# Mutations in a minibinder against a Pseudomonas zinc-finger protein

The target was a transcription factor zinc-finger domain-containing protein from Pseudomonas.

Target sequence: MLMTLDCPRCQQGHIRPMRIISTQELIWVCEECEASWVSQNAISKNSFEDYGTVMESKGLKPLWSELEPQ

Starting binder sequence: NHYLIKLIIKIIKRILRKMIMHPEFILPILKELKRTVKIAKGMASASLRRELDLLEEDVEIHMRMAEEQERRRRGGGNNQ

In silico complex, binder last:
Amino acid sequence: MLMTLDCPRCQQGHIRPMRIISTQELIWVCEECEASWVSQNAISKNSFEDYGTVMESKGLKPLWSELEPQ
Amino acid sequence: NHYLIKLIIKIIKRILRKMIMHPEFILPILKELKRTVKIAKGMASASLRRELDLLEEDVEIHMRMAEEQERRRRGGGNNQ
């Protein structure tokens, strides 16, 4: 069974687990609004960060090419 | 046109994310995205040009990945 992880922030996109290639860290990112979470259990409309902000805090460019799907 | 450039950026990002989320790097589409970004950069203000520079870099990285995959299919890579 595949559960669809609808983005609680924008309600338009799906959230997928991605791996940051350079750090090997996992991140859950909405494909439409780029809301991000550190784990599936953290996904909520009240606590998210912008993908670009997260990547810049890690010293990485906010590019989607930095990610690979899981 | 500032508003138009922002819309173009949004559309191109959406297309690129679909390729990444469903990893199908389609070289002809990527080439068209790069052409569109270059046109938009010619019309953009300095602030939007920085965002377009990042977007162009993202497209170019995916183009190189697609080209490398094609090279590997043709018989393995050369060490040059």
């Amino acid at each position: 069974m595949l559960m669809t992880l609808d983005c609680p922030r924008c309600q338009q996109g799906h959230i997928r687990p991605m791996r940051i290639i350079s750090t090997q860290e996992l991140i859950w990112v909405c494909e439409e609004c780029e809301a991000s979470w550190v784990s599936q259990n953290a996904i909520s409309k009240n606590s998210f960060e912008d993908y670009g902000t997260v990547m810049e805090s890690k010293g990485l460019k906010p590019l989607w090419s930095e990610l690979e799907p899981q | 046109n500032h508003y138009l450039i922002k819309l173009i950026i949004k559309i191109i990002k959406r297309i690129l994310r679909k390729m990444i989320m469903h990893p199908e790097f389609i070289l002809p589409i990527l080439k068209e995205l790069k052409r569109t970004v270059k046109i938009a950069k010619g019309m953009a203000s300095a602030s939007l040009r920085r965002e377009l520079d990042l977007l162009e870099e993202d497209v170019e990285i995916h183009m190189r990945m697609a080209e490398e995959q094609e090279r590997r299919r043709r018989g393995g890579g050369n060490n040059q």

All structures and binding outcomes described here were predicted by computation, and none was measured in an assay.

## H62V

H62V made a far poorer predicted binder than the starting design. In the binder's third helix, His62 had rested against target Ser65, and with valine the binder could not be placed reliably. Valine may have been too short to reach, and its branching suits a helix poorly.

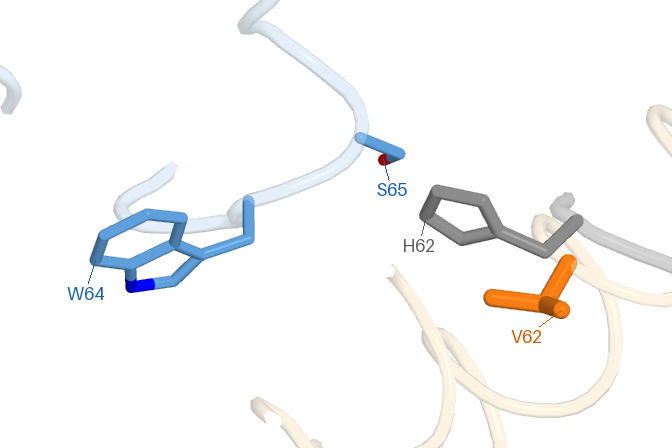
H62V laid onto the parent's pose, with the old side chain gray, the new one orange, and target Trp64 and Ser65 blue. Each close-up shows one of several predicted models, with close polar atoms joined by dashes; a bond that most other predictions lack is treated as absent in the text.

## R14M

The R14M mutant was a poorer predicted binder. Arg14, in the binder's first helix, had formed a salt bridge with Glu32 in a target loop. Methionine kept much of the length but none of the charge, which probably explained why no convincing complex emerged.

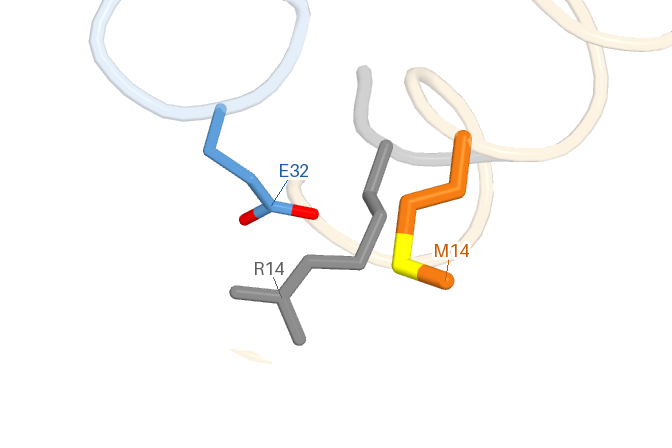
R14M beside target Glu32.

## R17K/D58N

Together, R17K and D58N gave a poorer predicted binder. Binder Arg17 had paired with target Glu34 and lain against target Trp64. Binder Asp58 had touched target Leu63 and hydrogen-bonded to the backbone of Trp64 and Ser65, as well as to the Ser65 side chain. The mutant's placement was uncertain, and the two effects could not be separated.

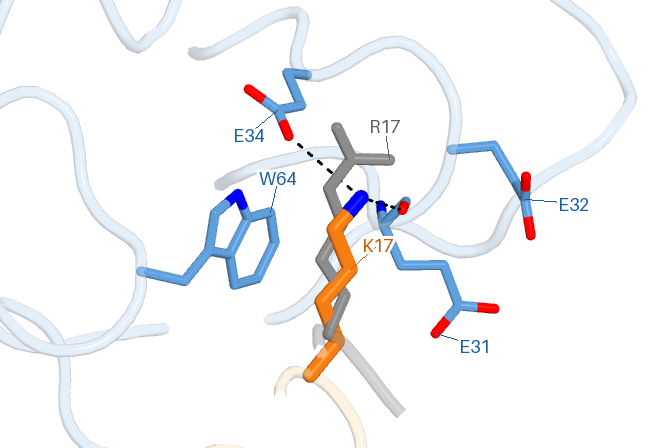
R17K with target Glu31, Glu32, Glu34 and Trp64.

## R14L

R14L produced a poorer predicted binder, with no dependable binding mode. Leucine suits a helix but, like methionine, could not pair with target Glu32. Both results suggested that this position needed positive charge more than hydrophobic bulk.

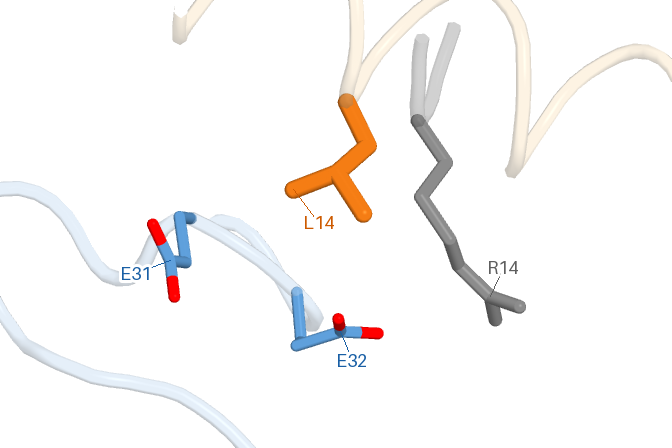
R14L near target Glu31 and Glu32.

## R17T

With R17T, the design became a poorer predicted binder whose position on the target was unresolved. Short, neutral threonine presumably could neither replace the salt bridge to target Glu34 nor cover Trp64 as the long arginine had.

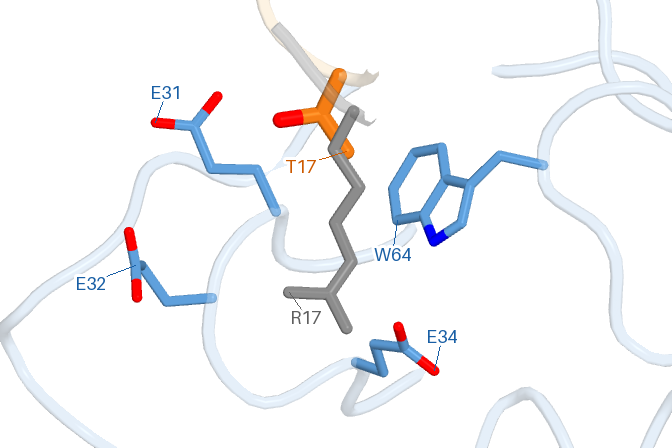
R17T with target Glu31, Glu32, Glu34 and Trp64.

## P23G/T36I

The P23G/T36I mutant was a far better predicted binder and replaced the starting design as the parent sequence. Binder position 23 lay in a loop and position 36 in the second helix. Neither touched the target consistently before or after, so contacts did not explain the gain. Glycine might have relaxed the turn after the first helix, or isoleucine might have improved packing within the binder, but neither mutation was tried alone.

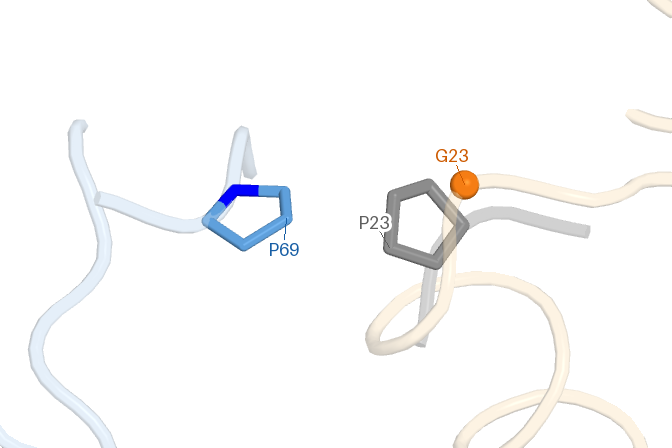
P23G shown with target Pro69.

## I20V

I20V left a poorer predicted binder than the new parent sequence. Ile20, in the binder's first helix, had spanned target Trp64 and Pro69, whereas valine, one carbon smaller, reached only Trp64. Binder Lys13 also lost its salt bridge to target Glu34. New contacts from binder Arg17 to the target's Glu32 backbone and from binder Met21 to target Glu31 apparently did not compensate.

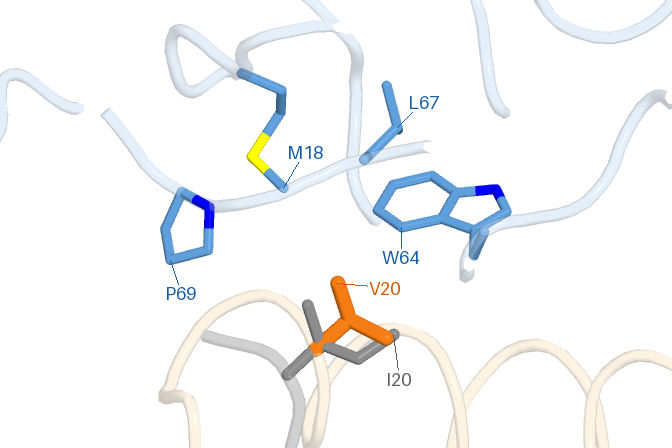
I20V among target Met18, Trp64, Leu67 and Pro69.

## K34L

A poorer predicted binder resulted from K34L. Neither lysine nor leucine at this site in the binder's second helix made lasting contact with the target. Elsewhere, binder Lys13 parted from target Glu34 and binder Ile20 from target Pro69, so the effect was probably indirect.

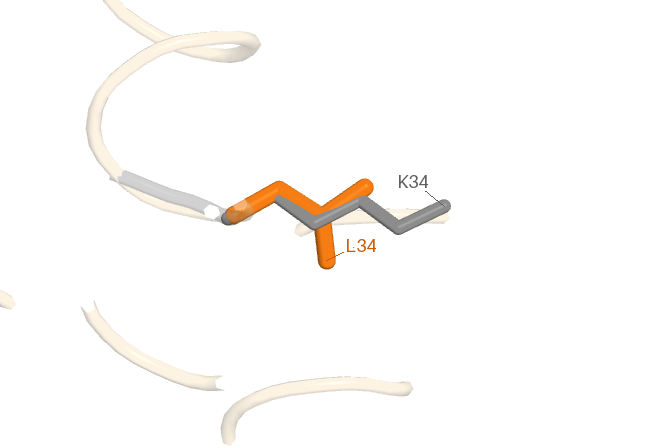
K34L, with no target residue near enough to draw.

## R14N/D58N

R14N/D58N was a far poorer predicted binder and yielded no trustworthy complex. The pair removed two binder charges, the positive one that met target Glu32 and the negative one facing the backbone of target Trp64 and Ser65. Either loss could have contributed.

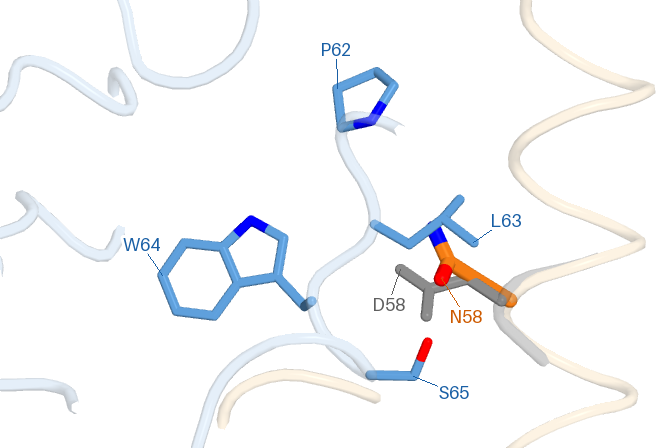
D58N laid onto the parent's pose, with target Pro62, Leu63, Trp64 and Ser65.

## R17N

R17N gave a far poorer predicted binder. In the parent sequence, Arg17 had contacted target Glu31, Glu34 and Trp64, donating a hydrogen bond to the Glu31 backbone and pairing with the Glu34 carboxylate. Asparagine, though polar, probably lacked the reach and charge to do all this, and the mutant had no well-defined placement.

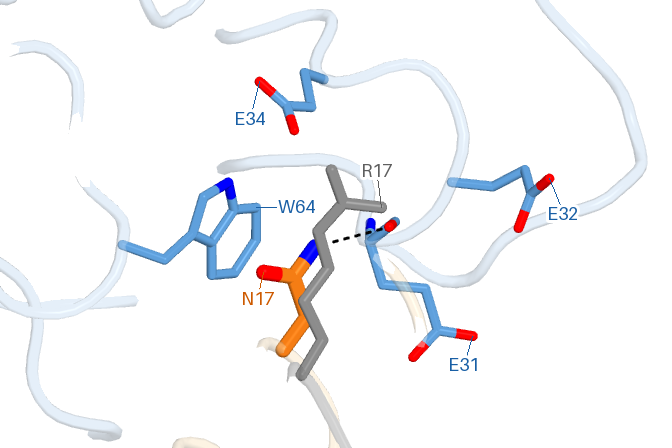
R17N with target Glu31, Glu32, Glu34 and Trp64.

## I20V/L54M

Combining I20V with L54M made a poorer predicted binder. Binder Val20 kept target Trp64 but traded Pro69 for Leu67. In the binder's third helix, Leu54 had covered target Pro62 and Leu63, while methionine met only Pro62. Binder Arg17, Lys18 and Met21 gained contacts around target Glu31 and Glu32, but binder Lys13 lost its salt bridge. A looser hydrophobic fit was a plausible cause, although I20V had been unfavorable alone and the share of L54M remained unclear.

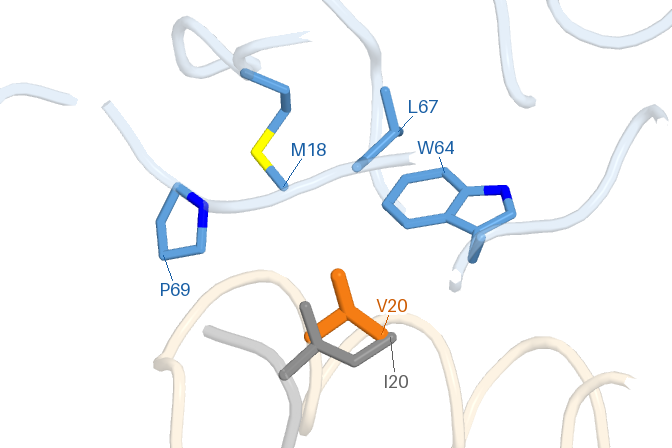
I20V with target Met18, Trp64, Leu67 and Pro69.

## R17H/H62Y

The R17H/H62Y mutant was a poorer predicted binder, and it sat differently on the target. Binder His17 gave up target Glu31 and Glu34, lying instead against Met18, Trp64 and Pro69 and hydrogen-bonding to the backbone of Trp64 and Leu67. Binder Tyr62 stayed on target Ser65 and added a hydrogen bond to its backbone.

In the shifted complex, binder Arg14 and Lys18 picked up target Glu31, but binder Ile20 left target Trp64 and Pro69, and binder Met21 left target Arg16. The new contacts seemed a poor exchange for the original packing and the Glu34 salt bridge.

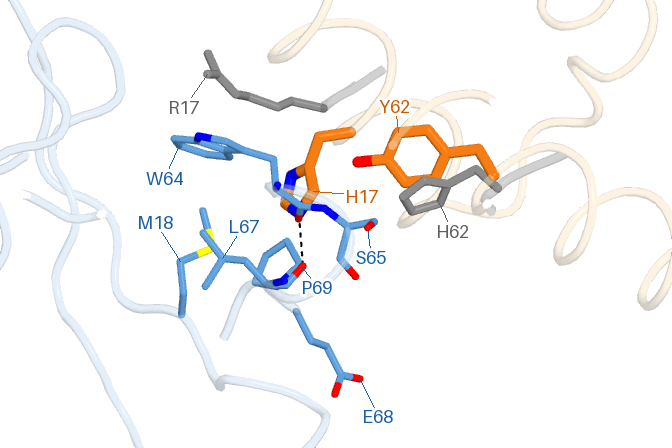
R17H and H62Y, with the old binder laid onto the new pose, beside target Met18, Trp64, Ser65, Leu67, Glu68 and Pro69.

## R17K/E57H

R17K/E57H was about as good a predicted binder as the parent sequence, which was retained. Binder Lys17 preserved the salt bridge to target Glu34, the hydrogen bond to the Glu31 backbone and the contact with Trp64, suggesting that another long, positive side chain could serve here.

In the binder's third helix, His57 still touched target Lys61 but lost glutamate's salt bridge to it and the contact with Leu63. Binder Ile20 and Met21 exchanged some neighbors, and binder Lys13 lost target Glu34. Opposing effects of the two mutations could not be excluded.

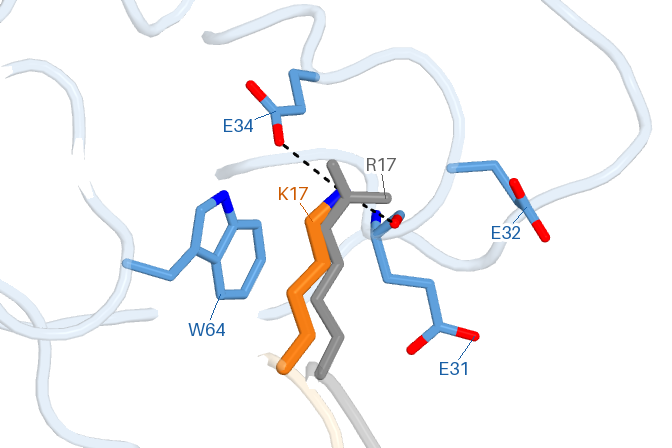
R17K beside target Glu31, Glu32, Glu34 and Trp64.

## D58N

On its own, D58N made a far poorer predicted binder that could not be positioned with confidence. The carboxylate of binder Asp58 was well suited to accepting hydrogen bonds from the backbone amides of target Trp64 and Ser65 and from the Ser65 hydroxyl. Asparagine has nearly the same shape, but it is neutral and replaces one acceptor with a donor, which probably broke that arrangement.

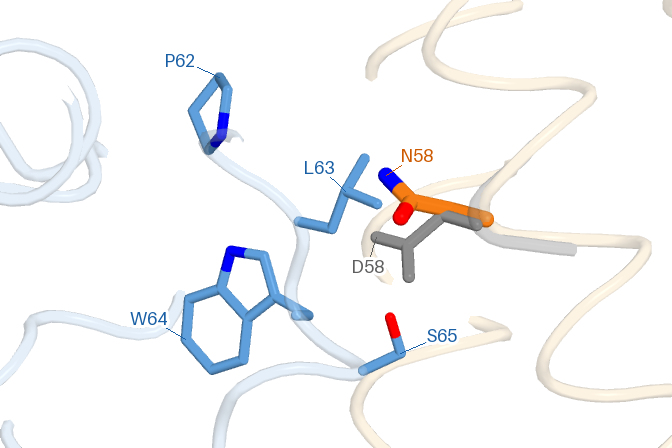
D58N superposed on the parent's pose, beside target Pro62, Leu63, Trp64 and Ser65.

## K13S

K13S yielded a better predicted binder and joined the parent sequence. Binder Lys13, in the first helix, had formed a salt bridge with target Glu34, whereas serine only grazed Glu34 and Trp64. Meanwhile, binder Arg17 gained a hydrogen bond to the backbone of target Glu32, binder Lys18 paired with that glutamate, and binder Ile20 moved from target Pro69 to Ser65. The smaller side chain may have let the helix settle more favorably against the acidic loop.

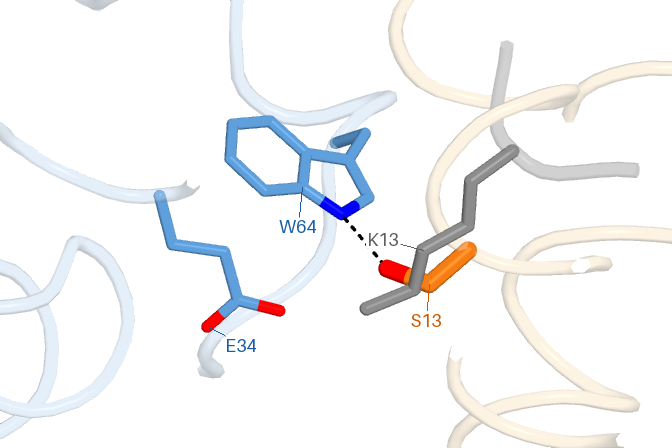
K13S with target Glu34 and Trp64.

## R14K

The R14K mutant was a better predicted binder and was carried forward. In the parent sequence, Arg14 by now made only glancing contact with target Glu32, and lysine restored the salt bridge. Unlike methionine and leucine, it kept the positive charge, and its slightly shorter side chain perhaps fitted the spacing better than arginine.

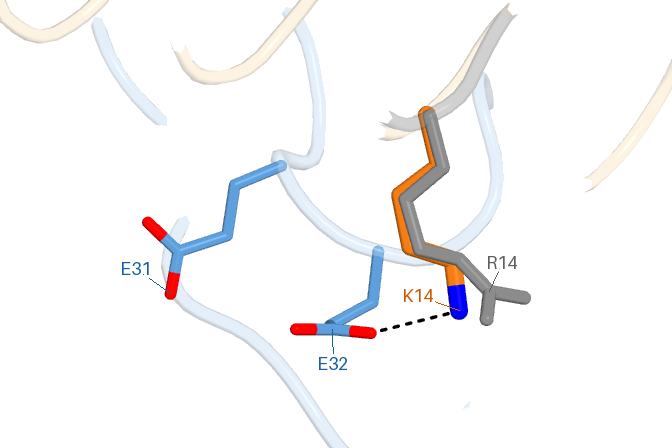
R14K near target Glu31 and Glu32.

## L16Y/H62Q

L16Y/H62Q produced a far poorer predicted binder. Binder Leu16 had only brushed target Trp64, while tyrosine lay against it and hydrogen-bonded to Ser65. Binder Gln62 also hydrogen-bonded to target Ser65, but lost histidine's packing against Trp64 and Ser65.

Although binder Met21 and Asp58 gained contacts, binder Ser13 lost a hydrogen bond to target Trp64, and binder Arg17 lost part of its hold on target Glu31 and Glu32. Tyrosine may have crowded the first helix, or the histidine ring may have been missed, as H62V had suggested.

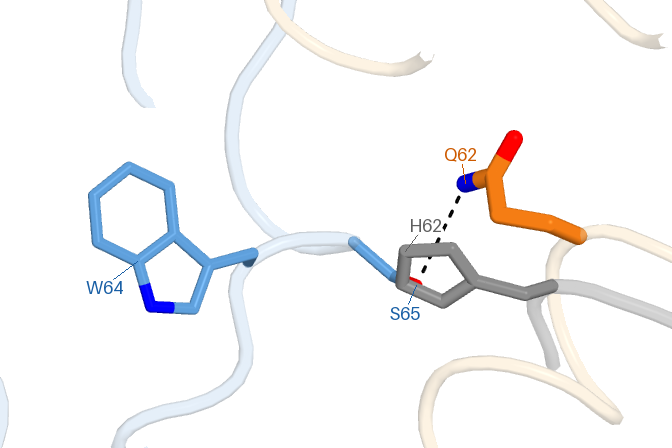
H62Q beside target Trp64 and Ser65.

## The design with K13S/R14K/P23G/T36I

The best design carried K13S/R14K/P23G/T36I. It was a far better predicted binder than the start, with a confidently modelled interface.

Final binder sequence: NHYLIKLIIKIISKILRKMIMHGEFILPILKELKRIVKIAKGMASASLRRELDLLEEDVEIHMRMAEEQERRRRGGGNNQ

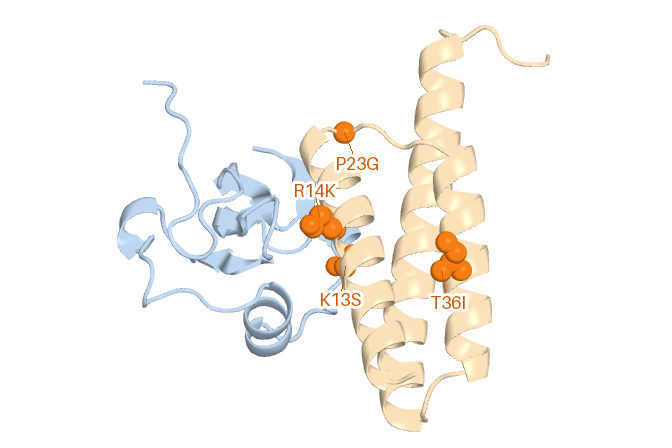
The whole final complex, with the target pale blue, the binder pale orange, and side chains that differ from the start as orange spheres.

## What this target wanted from a binder

Along the binder's first helix, the predictions favored positive side chains facing target Glu31, Glu32 and Glu34: lysine at 14, and arginine or possibly lysine at 17, supported by binder Lys18. Serine was preferred to lysine at 13. Binder Ile20 supplied hydrophobic contact with target Trp64, and binder Met21 lay against target Arg16, Met18 and Val29.

On the third helix, they favored aspartate at 58 against the backbone of target Trp64 and Ser65, with histidine at 62. Binder Leu54, Glu57, Ile61 and Met65 completed the cover over target Lys61 to Ser65. Away from the interface, binder Gly23 and Ile36 were favored as a pair.

The predictions argued against neutral residues at binder positions 14 and 17, asparagine at 58, valine at 20 or 62, leucine at 34, and the L16Y/H62Q combination.